Designing an antibody Fv against a YlxR domain-containing protein

The starting design is an antibody Fv modelled against a YlxR domain-containing protein from the Terrabacteria group, with loops from both chains touching the target.

Target: MARKKKIPVRTCLGCQEKQSKRELVRIVRTPESEIKLDPTGKANGRGTYVCPSEDCLEKALKKDKLKKALNTGVSEEEKEKIRTEWDQFQK

Starting design: VH: QVQLQQSGPRLVRPSQTLSLTCAISGDSITNTAIAWSWIRQSPSRGLEWLGRTYYYERWDNDYAVSVKSRITVNPDTSRNQFTLQLNSVTPEDTALYYCARMGLLPPSPKKIYWGQGTLVTVSS VL: QSALTQPASVSGSPGQSITISCTGTSSDIGGYFYVTWYQQHPDKAPKVLLYYNNKRASGVSSRFSGSKSGNTASLTISGLQAEDQADYHCSSYNVDDELVFGGGTKLTVL

Backbone model:
């Protein structure tokens, strides 16, 4: 039985808009409890998605949105590491 | 500042392997924000993305389905360059071949750095 | 055969507006996918004009605009100028994570 091809759609944690997963940046908590960007989408772990814009990143980092999405606490130091990684992927 | 310089033969016989090299200056091939890509252009097929290599925690590749069985893209970190190998070529592989520096995160299309292009003819 | 369909050629006079279409399947260019537009002059590599359907790249004139509805994206060039004579391409990352292109459109400014 051939598998149907579906559009892999995800919701941006920042702006709540839906896009194909290819158009979004994944943030992951790995099984080792590391919280990081996953630009390839290939890392194991629990993930959430954000539009590739600074505005959406900052919305996603506010309050406890990442905590809820990743089911783990996220320190301000970890958020700053994400911002630094994000800046490296911006042109 | 960033420049991509291509080299390789311009004539390849059918059934042989097409091999091209792209040397990078002004950036490092291990730049984790970048995917090092090959794109070709022909009158009959237009622009075609072929594949890429990139370093994020490990080296990895993505290839277009249409060429996946015949293509290899390899990095060479010691020379700061990457290669295209396309096996078992036919005249339909005749095209202008570009290497390109593209953002790893899709889409980062604001600026793509292209090599100068190499017109490769597949003919006996 | 290109995954996305563009007209092979379009023409217009200086000062006029023209529109170039880019159409494909929902799997290639549907509602959740962004389109990129490129301009290519002879003997040059393509350069990005618009990305995310309608955002202009740095330095691109406001005469270039884009829209997308359903499975069709459109590039509109208003106030045509001689230097706009070029080839124009569209692209999208499709459902299989492949970058697919249109066949290209040759714009002639008469």
């Amino acid at each position: 039985m051939a598998r149907k091809k579906k559009i892999p759609v995800r919701t941006c944690l920042g702006c709540q808009e839906k896009q194909s997963k290819r158009e979004l940046v994944r943030i992951v908590r790995t099984p080792e409890s590391e919280i990081k960007l996953d630009p390839t989408g290939k890392a194991n772990g629990r993930g959430t998605y954000v539009c590739p814009s600074e505005d959406c990143l900052e919305k996603a980092l506010k309050k406890d949105k990442l905590k809820k999405a990743l089911n783990t606490g996220v320190s301000e130091e970890e958020k700053e590491k994400i911002r630094t990684e994000w800046d490296q992927f911006q042109k | 500042q960033v420049q991509l310089q291509q080299s390789g033969p311009r004539l390849v016989r059918p059934s042989q392997t097409l091999s091209l090299t792209c040397a990078i200056s002004g950036d490092s091939i291990t730049n984790t924000a970048i995917a090092w890509s090959w794109i070709r252009q022909s009158p009959s097929r237009g622009l075609e993305w072929l594949g890429r290599t990139y370093y994020y925690e490990r080296w990895d590749n993505d290839y277009a389905v249409s060429v996946k069985s015949r293509i290899t893209v390899n990095p060479d970190t010691s020379r700061n360059q990457f290669t295209l190998q396309l096996n078992s070529v036919t005249p339909e592989d005749t095209a202008l071949y570009y290497c390109a520096r593209m953002g790893l995160l899709p889409p980062s299309p604001k600026k793509i750095y292209w090599g100068q292009g190499t017109l490769v003819t597949v003919s006996s | 055969q290109s995954a996305l369909t563009q007209p092979a050629s379009v023409s217009g006079s200086p000062g006029q507006s023209i529109t170039i279409s880019c159409t494909g399947t929902s799997s290639d260019i549907g509602g959740y996918f962004y389109v990129t537009w490129y301009q290519q002059h002879p003997d040059k590599a393509p350069k990005v004009l618009l990305y995310y359907n309608n955002k202009r790249a740095s330095g691109v004139s406001s005469r270039f605009s884009g829209s997308k509805s359903g499975n069709t994206a459109s590039l509109t060039i208003s106030g045509l100028q001689a230097e706009d004579q070029a080839d124009y391409h569209c692209s999208s990352y499709n459902v299989d994570d492949e970058l697919v292109f249109g066949g290209g459109t040759k714009l002639t400014v008469l």

Numbering runs sequentially along each chain. Binder residues carry VH or VL; bare residues belong to the target. CDR-H2 offers acidic side chains to K36 and K42, while CDR-H3 rests against a hydrophobic patch formed by V25, P39 and F89. CDR-L1 covers I7, V9 and K18 to S20, and CDR-L3 meets K5 and R22.

All structures and mutation effects here are computed, not measured. Each candidate is compared with its parent, the best design so far.

1. Q: VL F33 touches I7 and S20, VL Y34 hydrogen-bonds to Q19 and E23, and VL V95 touches K5 and I7. Is VL F33I+Y34L+V95Y predicted to bind better, worse or the same?
A: About the same, so the parent stays. VL I33 has no steady contact and VL L34 only rests against E23, while VL Y95 meets I7 and P8. The new packing may offset the lost hydrogen bonds.

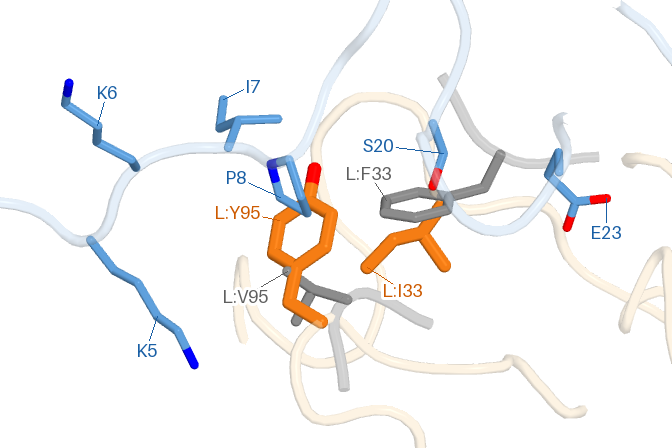
VL V95Y+F33I near I7, P8 and S20, with old side chains gray, new ones orange and target residues blue. Only one of the repeated predictions is pictured each time, with dashes for its possible hydrogen bonds; the description keeps to bonds found in a majority of the models.

2. Q: VL Y32 lies across I7, V9 and K18 to S20, VL Y34 bonds to Q19 and E23, and VL Y93 touches R22. Is VL Y32F+Y34S+Y93D worth pursuing?
A: No, predicted binding is far worse. No reliable pose emerges, so contacts cannot explain the drop, though replacing these tyrosines together may sacrifice too much packing and hydrogen bonding.

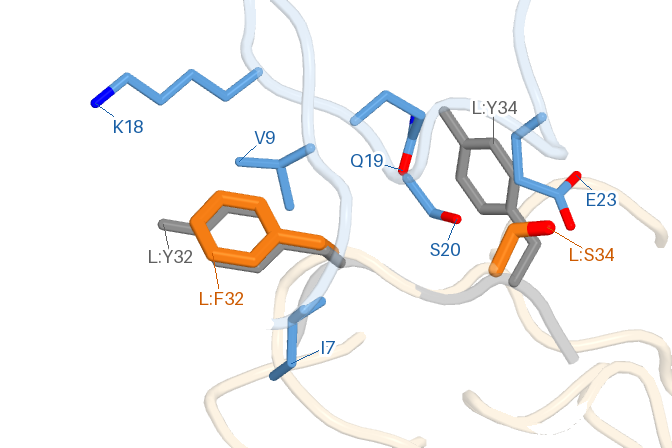
VL Y32F+Y34S with V9, Q19, S20 and E23.

3. Q: VH R52 sits near the like-charged R22, VH K111 has no steady contact, and VL Y52 touches P52. Would VH R52W+K111D + VL Y52E bind less well than the parent?
A: Yes, far less well in the prediction. The complex cannot be placed confidently, leaving the cause unclear.

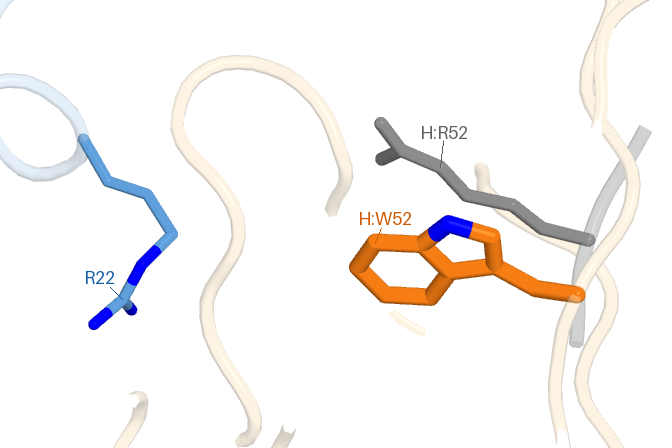
VH R52W beside R22.

4. Q: VH G103 has no lasting contact, VH L105 touches V25, P39 and F89, and VL Y34 bonds to Q19 and E23. Suppose VH G103Q+L105F + VL Y34K were present. Would this be a poorer binder?
A: No, a better one by prediction, and it becomes the parent. VH F105 additionally reaches E23, L24 and P52, VL K34 keeps a bond to Q19 and lies against E23, and VH Q103 stays unengaged. Broader packing or a positive charge near acidic E23 could help, but neither is isolated.

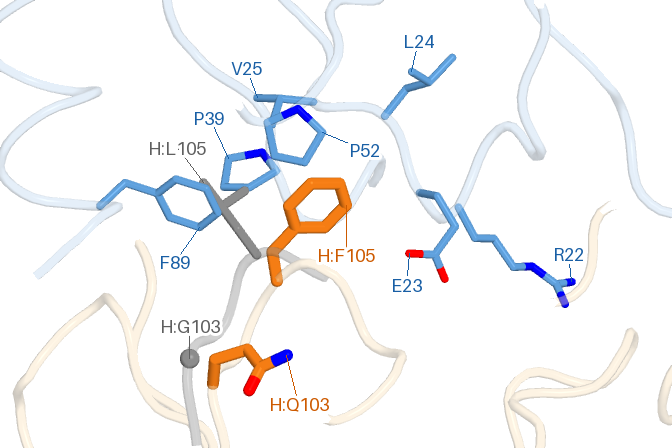
VH L105F+G103Q with V25, P39, P52 and F89.

5. Q: VH Y54 touches T40 and hydrogen-bonds to K42, while VH Y56 meets P39 and F89. Should VH Y54F+Y56F be avoided?
A: Yes, predicted binding drops. VH F54 loses steady contact, VH F56 touches P39 and T40, and the salt bridges from VH E57 to K36 and VH D62 to K42 disappear. Only hydroxyl groups are removed, suggesting that at least one helps seat this loop.

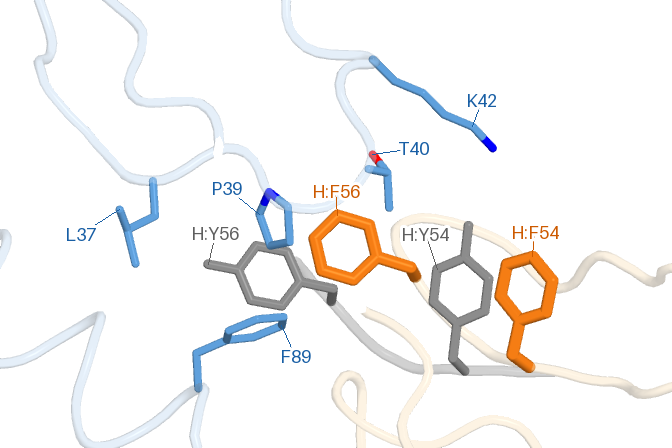
VH Y54F+Y56F with P39, T40, K42 and F89.

6. Q: VH F105 spans E23 to V25, P39, P52 and F89, and VL Y32 covers V9 and K18 to S20. Should VH F105I + VL Y32D bind worse than the parent?
A: Yes, it is expected to bind worse. VH I105 retains only P39 and F89, and VL D32 merely grazes S20 and E23. Lost packing at either site is a plausible cause.

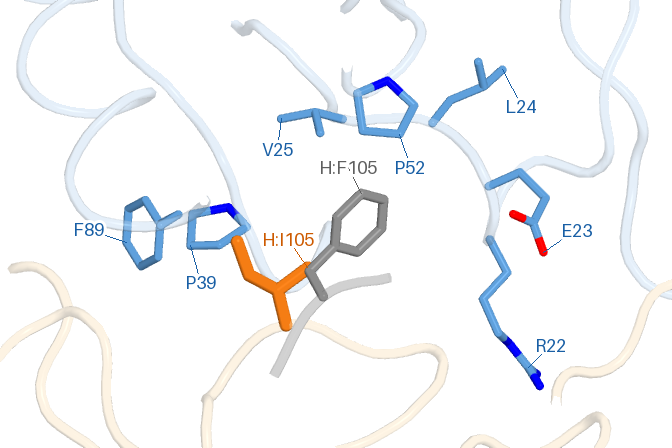
VH F105I with V25, P39 and F89.

7. Q: VH D60 forms a salt bridge with K42, and VL N94 brushes R22. Is VH D60Y + VL N94W predicted to bind better, worse or the same?
A: Worse. VH Y60 still touches K42 but cannot pair with its charge, and VL W94 reaches R3. The added aromatic contact apparently fails to make up for the salt bridge.

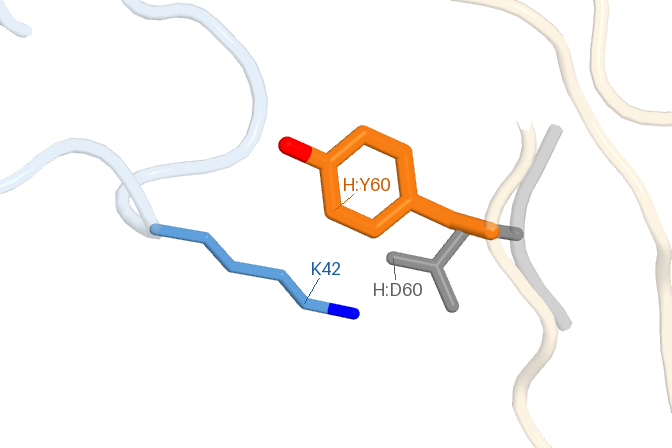
VH D60Y beside K42.

8. Q: VH P107 touches R22 and E23, VL V95 touches K5 and has a backbone bond to R22, and VL D97 pairs with R22. Is VH P107Y + VL V95K+D97G worth pursuing?
A: No, modelled binding is worse. VH Y107 keeps only R22, VL K95 lies along K5 to I7, and VL G97 loses the salt bridge. Removing an acid and adding a lysine probably suits this basic surface poorly.

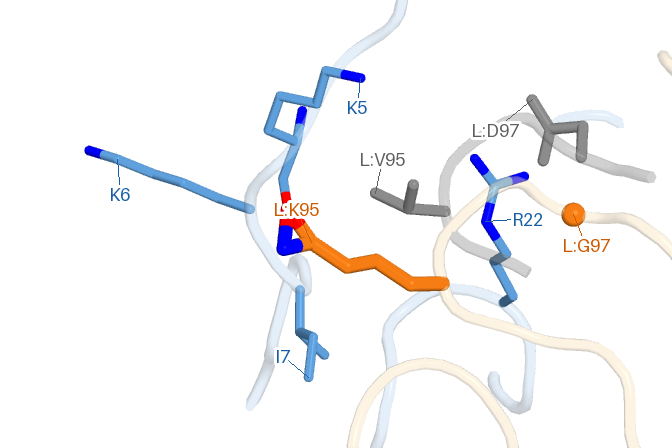
VL V95K+D97G with K5, K6, I7 and R22.

9. Q: VH F105 covers the hydrophobic patch plus E23, L24 and P52, while VL F33 touches I7. Would VH F105L + VL F33Y bind less well than the parent?
A: No, it is predicted to bind better and becomes the parent. The restored VH L105 touches V25, P39 and F89, VL Y33 adds S20, VH P106 gains L24, and VH Y56 bonds to the L37 backbone. Leucine may let its neighbours settle better despite its shorter reach, although either mutation could supply the gain.

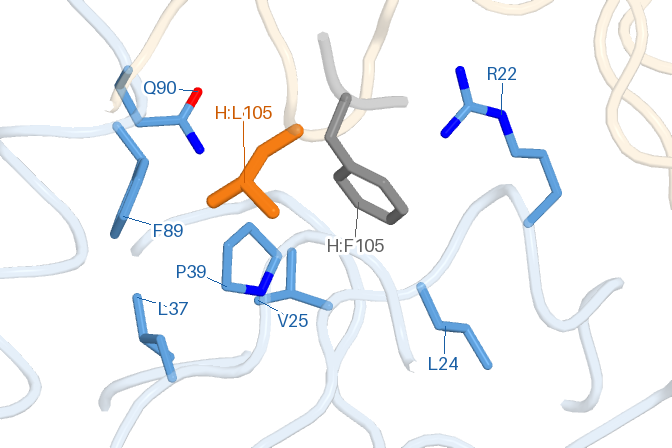
VH F105L with V25, L37, P39 and F89.

10. Q: VH A33 touches F89, VL V95 touches K5, and VL D97 pairs with R22. Suppose VH A33Y + VL V95Q+D97E were present. Would binding be poorer?
A: No, it is predicted to be about as good, and the parent stays. In a shifted pose, VH Y33 adds P39, VL Q95 makes only glancing contacts, and VL E97 pairs with K5. VH Y54 loses T40 and K42, so gains and losses may cancel.

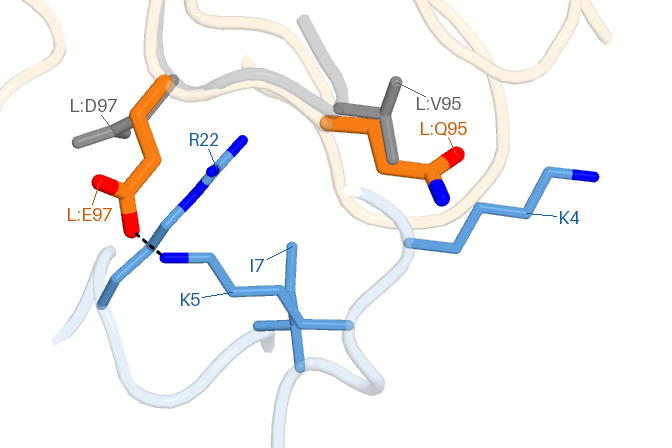
VL V95Q+D97E with K5 and R22, the old binder laid onto the new pose.

11. Q: VH E57 forms a salt bridge with K36, and VH P106 nestles against E23, L24, V25 and P52. Should VH E57D+P106V be avoided?
A: Yes, predicted binding drops sharply. There is no dependable pose to explain why. The shorter acid might miss K36, or CDR-H3 might need proline's constrained backbone.

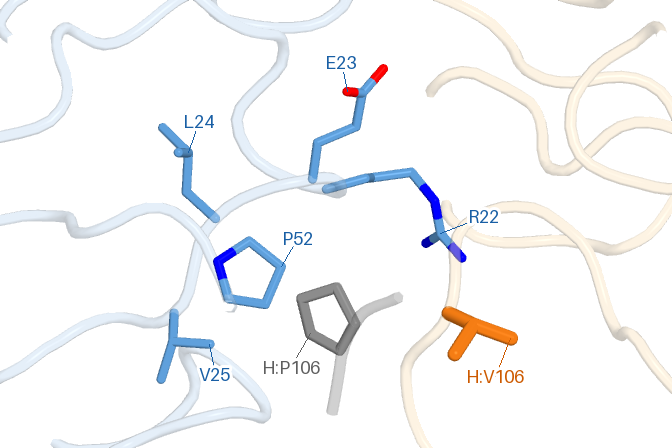
VH P106V with E23, L24, V25 and P52.

12. Q: VH P106 sits against E23 to V25 and P52, and VL Y32 covers V9 and K18 to S20. Should VH P106L + VL Y32G bind worse than the parent?
A: Yes, far worse by prediction. VH L106 keeps only P52, VL G32 scarcely reaches S20 and E23, and VL K34 loses its bond to Q19. Eroding both packing sites together likely accounts for the large fall.

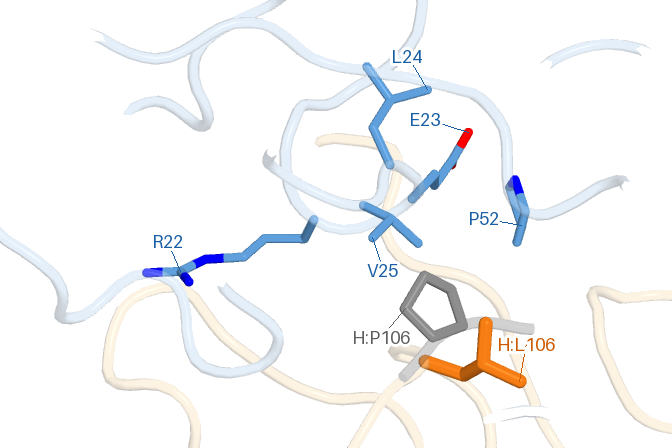
VH P106L with E23, L24, V25 and P52.

13. Q: VH D60 pairs with K42, and VH P106 touches E23 to V25 and P52. Is VH D60E+P106E predicted to bind better, worse or the same?
A: Far worse, with no trustworthy pose. VH E60 preserves its charge, whereas VH E106 would bring an acid near E23 and hydrophobic residues. Losing proline is the likelier cause, though it is not tested alone.

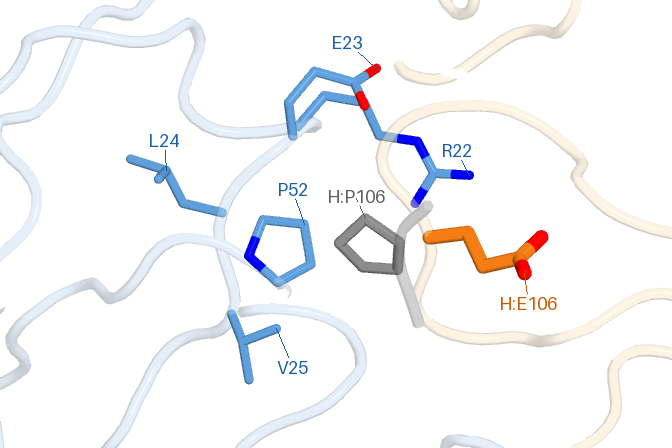
VH P106E with E23, V25 and P52, the variant laid onto the earlier design's pose.

14. Q: VH P107 touches P52, and VL Y33 touches I7 and S20. Is VH P107A + VL Y33F worth pursuing?
A: Not for binding, which is predicted to be about unchanged, so the parent stays. VH A107 meets R22 with a backbone hydrogen bond, while VL F33 keeps only I7. New bonds from VH S108 and VL Y52 to E23 may balance the losses.

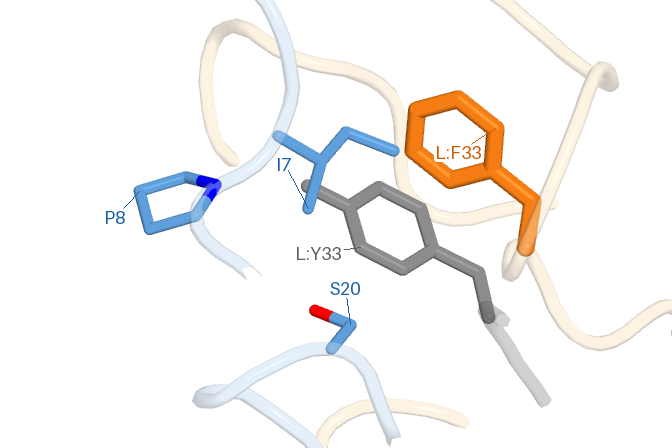
VL Y33F with I7, P8 and S20.

15. Q: VH T32 grazes F89, while VH Y54 touches T40 and hydrogen-bonds to K42. Would VH T32S+Y54E bind less well than the parent?
A: No, it is expected to bind better, and both mutations are kept. VH E54 forms a salt bridge with K42, and VH S32 brushes T40. The pose shifts, bringing framework residues VH D62 and VH Y63 to K4, while VH E57 releases K36 and VH Y56 leaves L37 and F89. Charge pairing plausibly drives the gain, though the mutations are not separated.

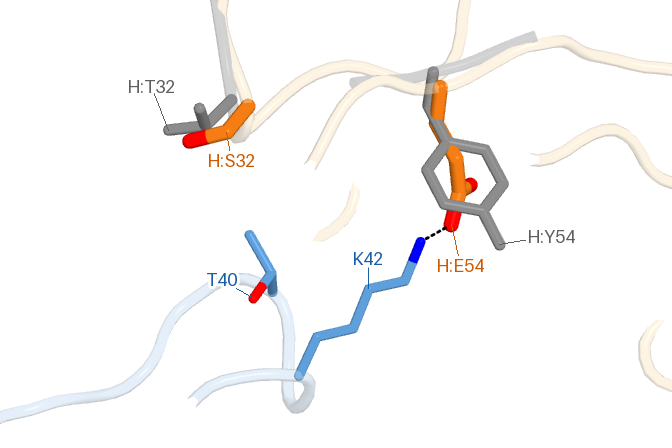
VH T32S+Y54E with T40 and K42, the old binder laid onto the new pose.

Candidate 15 is the best overall, carrying VH T32S+Y54E+G103Q + VL F33Y+Y34K. Its interface is confidently modelled, and it is predicted to bind far better than the starting design.

Final design: VH: QVQLQQSGPRLVRPSQTLSLTCAISGDSITNSAIAWSWIRQSPSRGLEWLGRTEYYERWDNDYAVSVKSRITVNPDTSRNQFTLQLNSVTPEDTALYYCARMQLLPPSPKKIYWGQGTLVTVSS VL: QSALTQPASVSGSPGQSITISCTGTSSDIGGYYKVTWYQQHPDKAPKVLLYYNNKRASGVSSRFSGSKSGNTASLTISGLQAEDQADYHCSSYNVDDELVFGGGTKLTVL

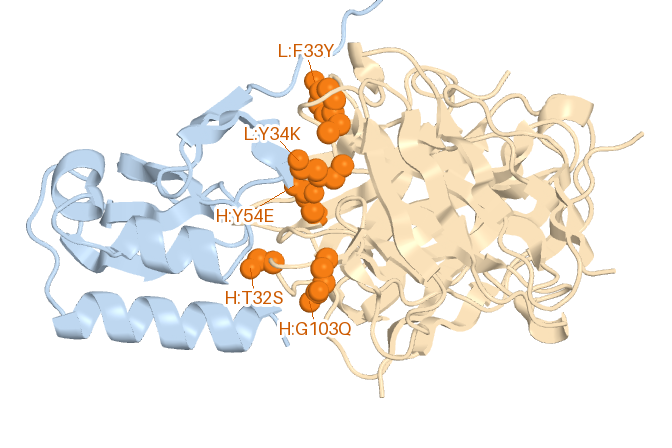
The final complex, with the target pale blue, the binder pale orange and side chains that differ from the start as orange spheres.

What does this target want from a binder? The predictions favor acids facing its basic residues: VH E54 and VH D60 at K42, VL D97 at R22, and VH D62 and VL E98 at K4. For packing, they favor leucine at VH 105 against V25, P39 and F89, proline at VH 106 against E23 to V25 and P52, and tyrosine at VL 32 across V9 and K18 to S20. Alongside these, the best design has VL Y33 on S20 and the hydrogen-bond donor VL K34 at Q19.

The predictions argue against replacing VH P106, shrinking VL Y32, stripping the polar groups that face K42, or making CDR-L3 more positive. Every candidate combines mutations, so these preferences for individual positions remain inferences.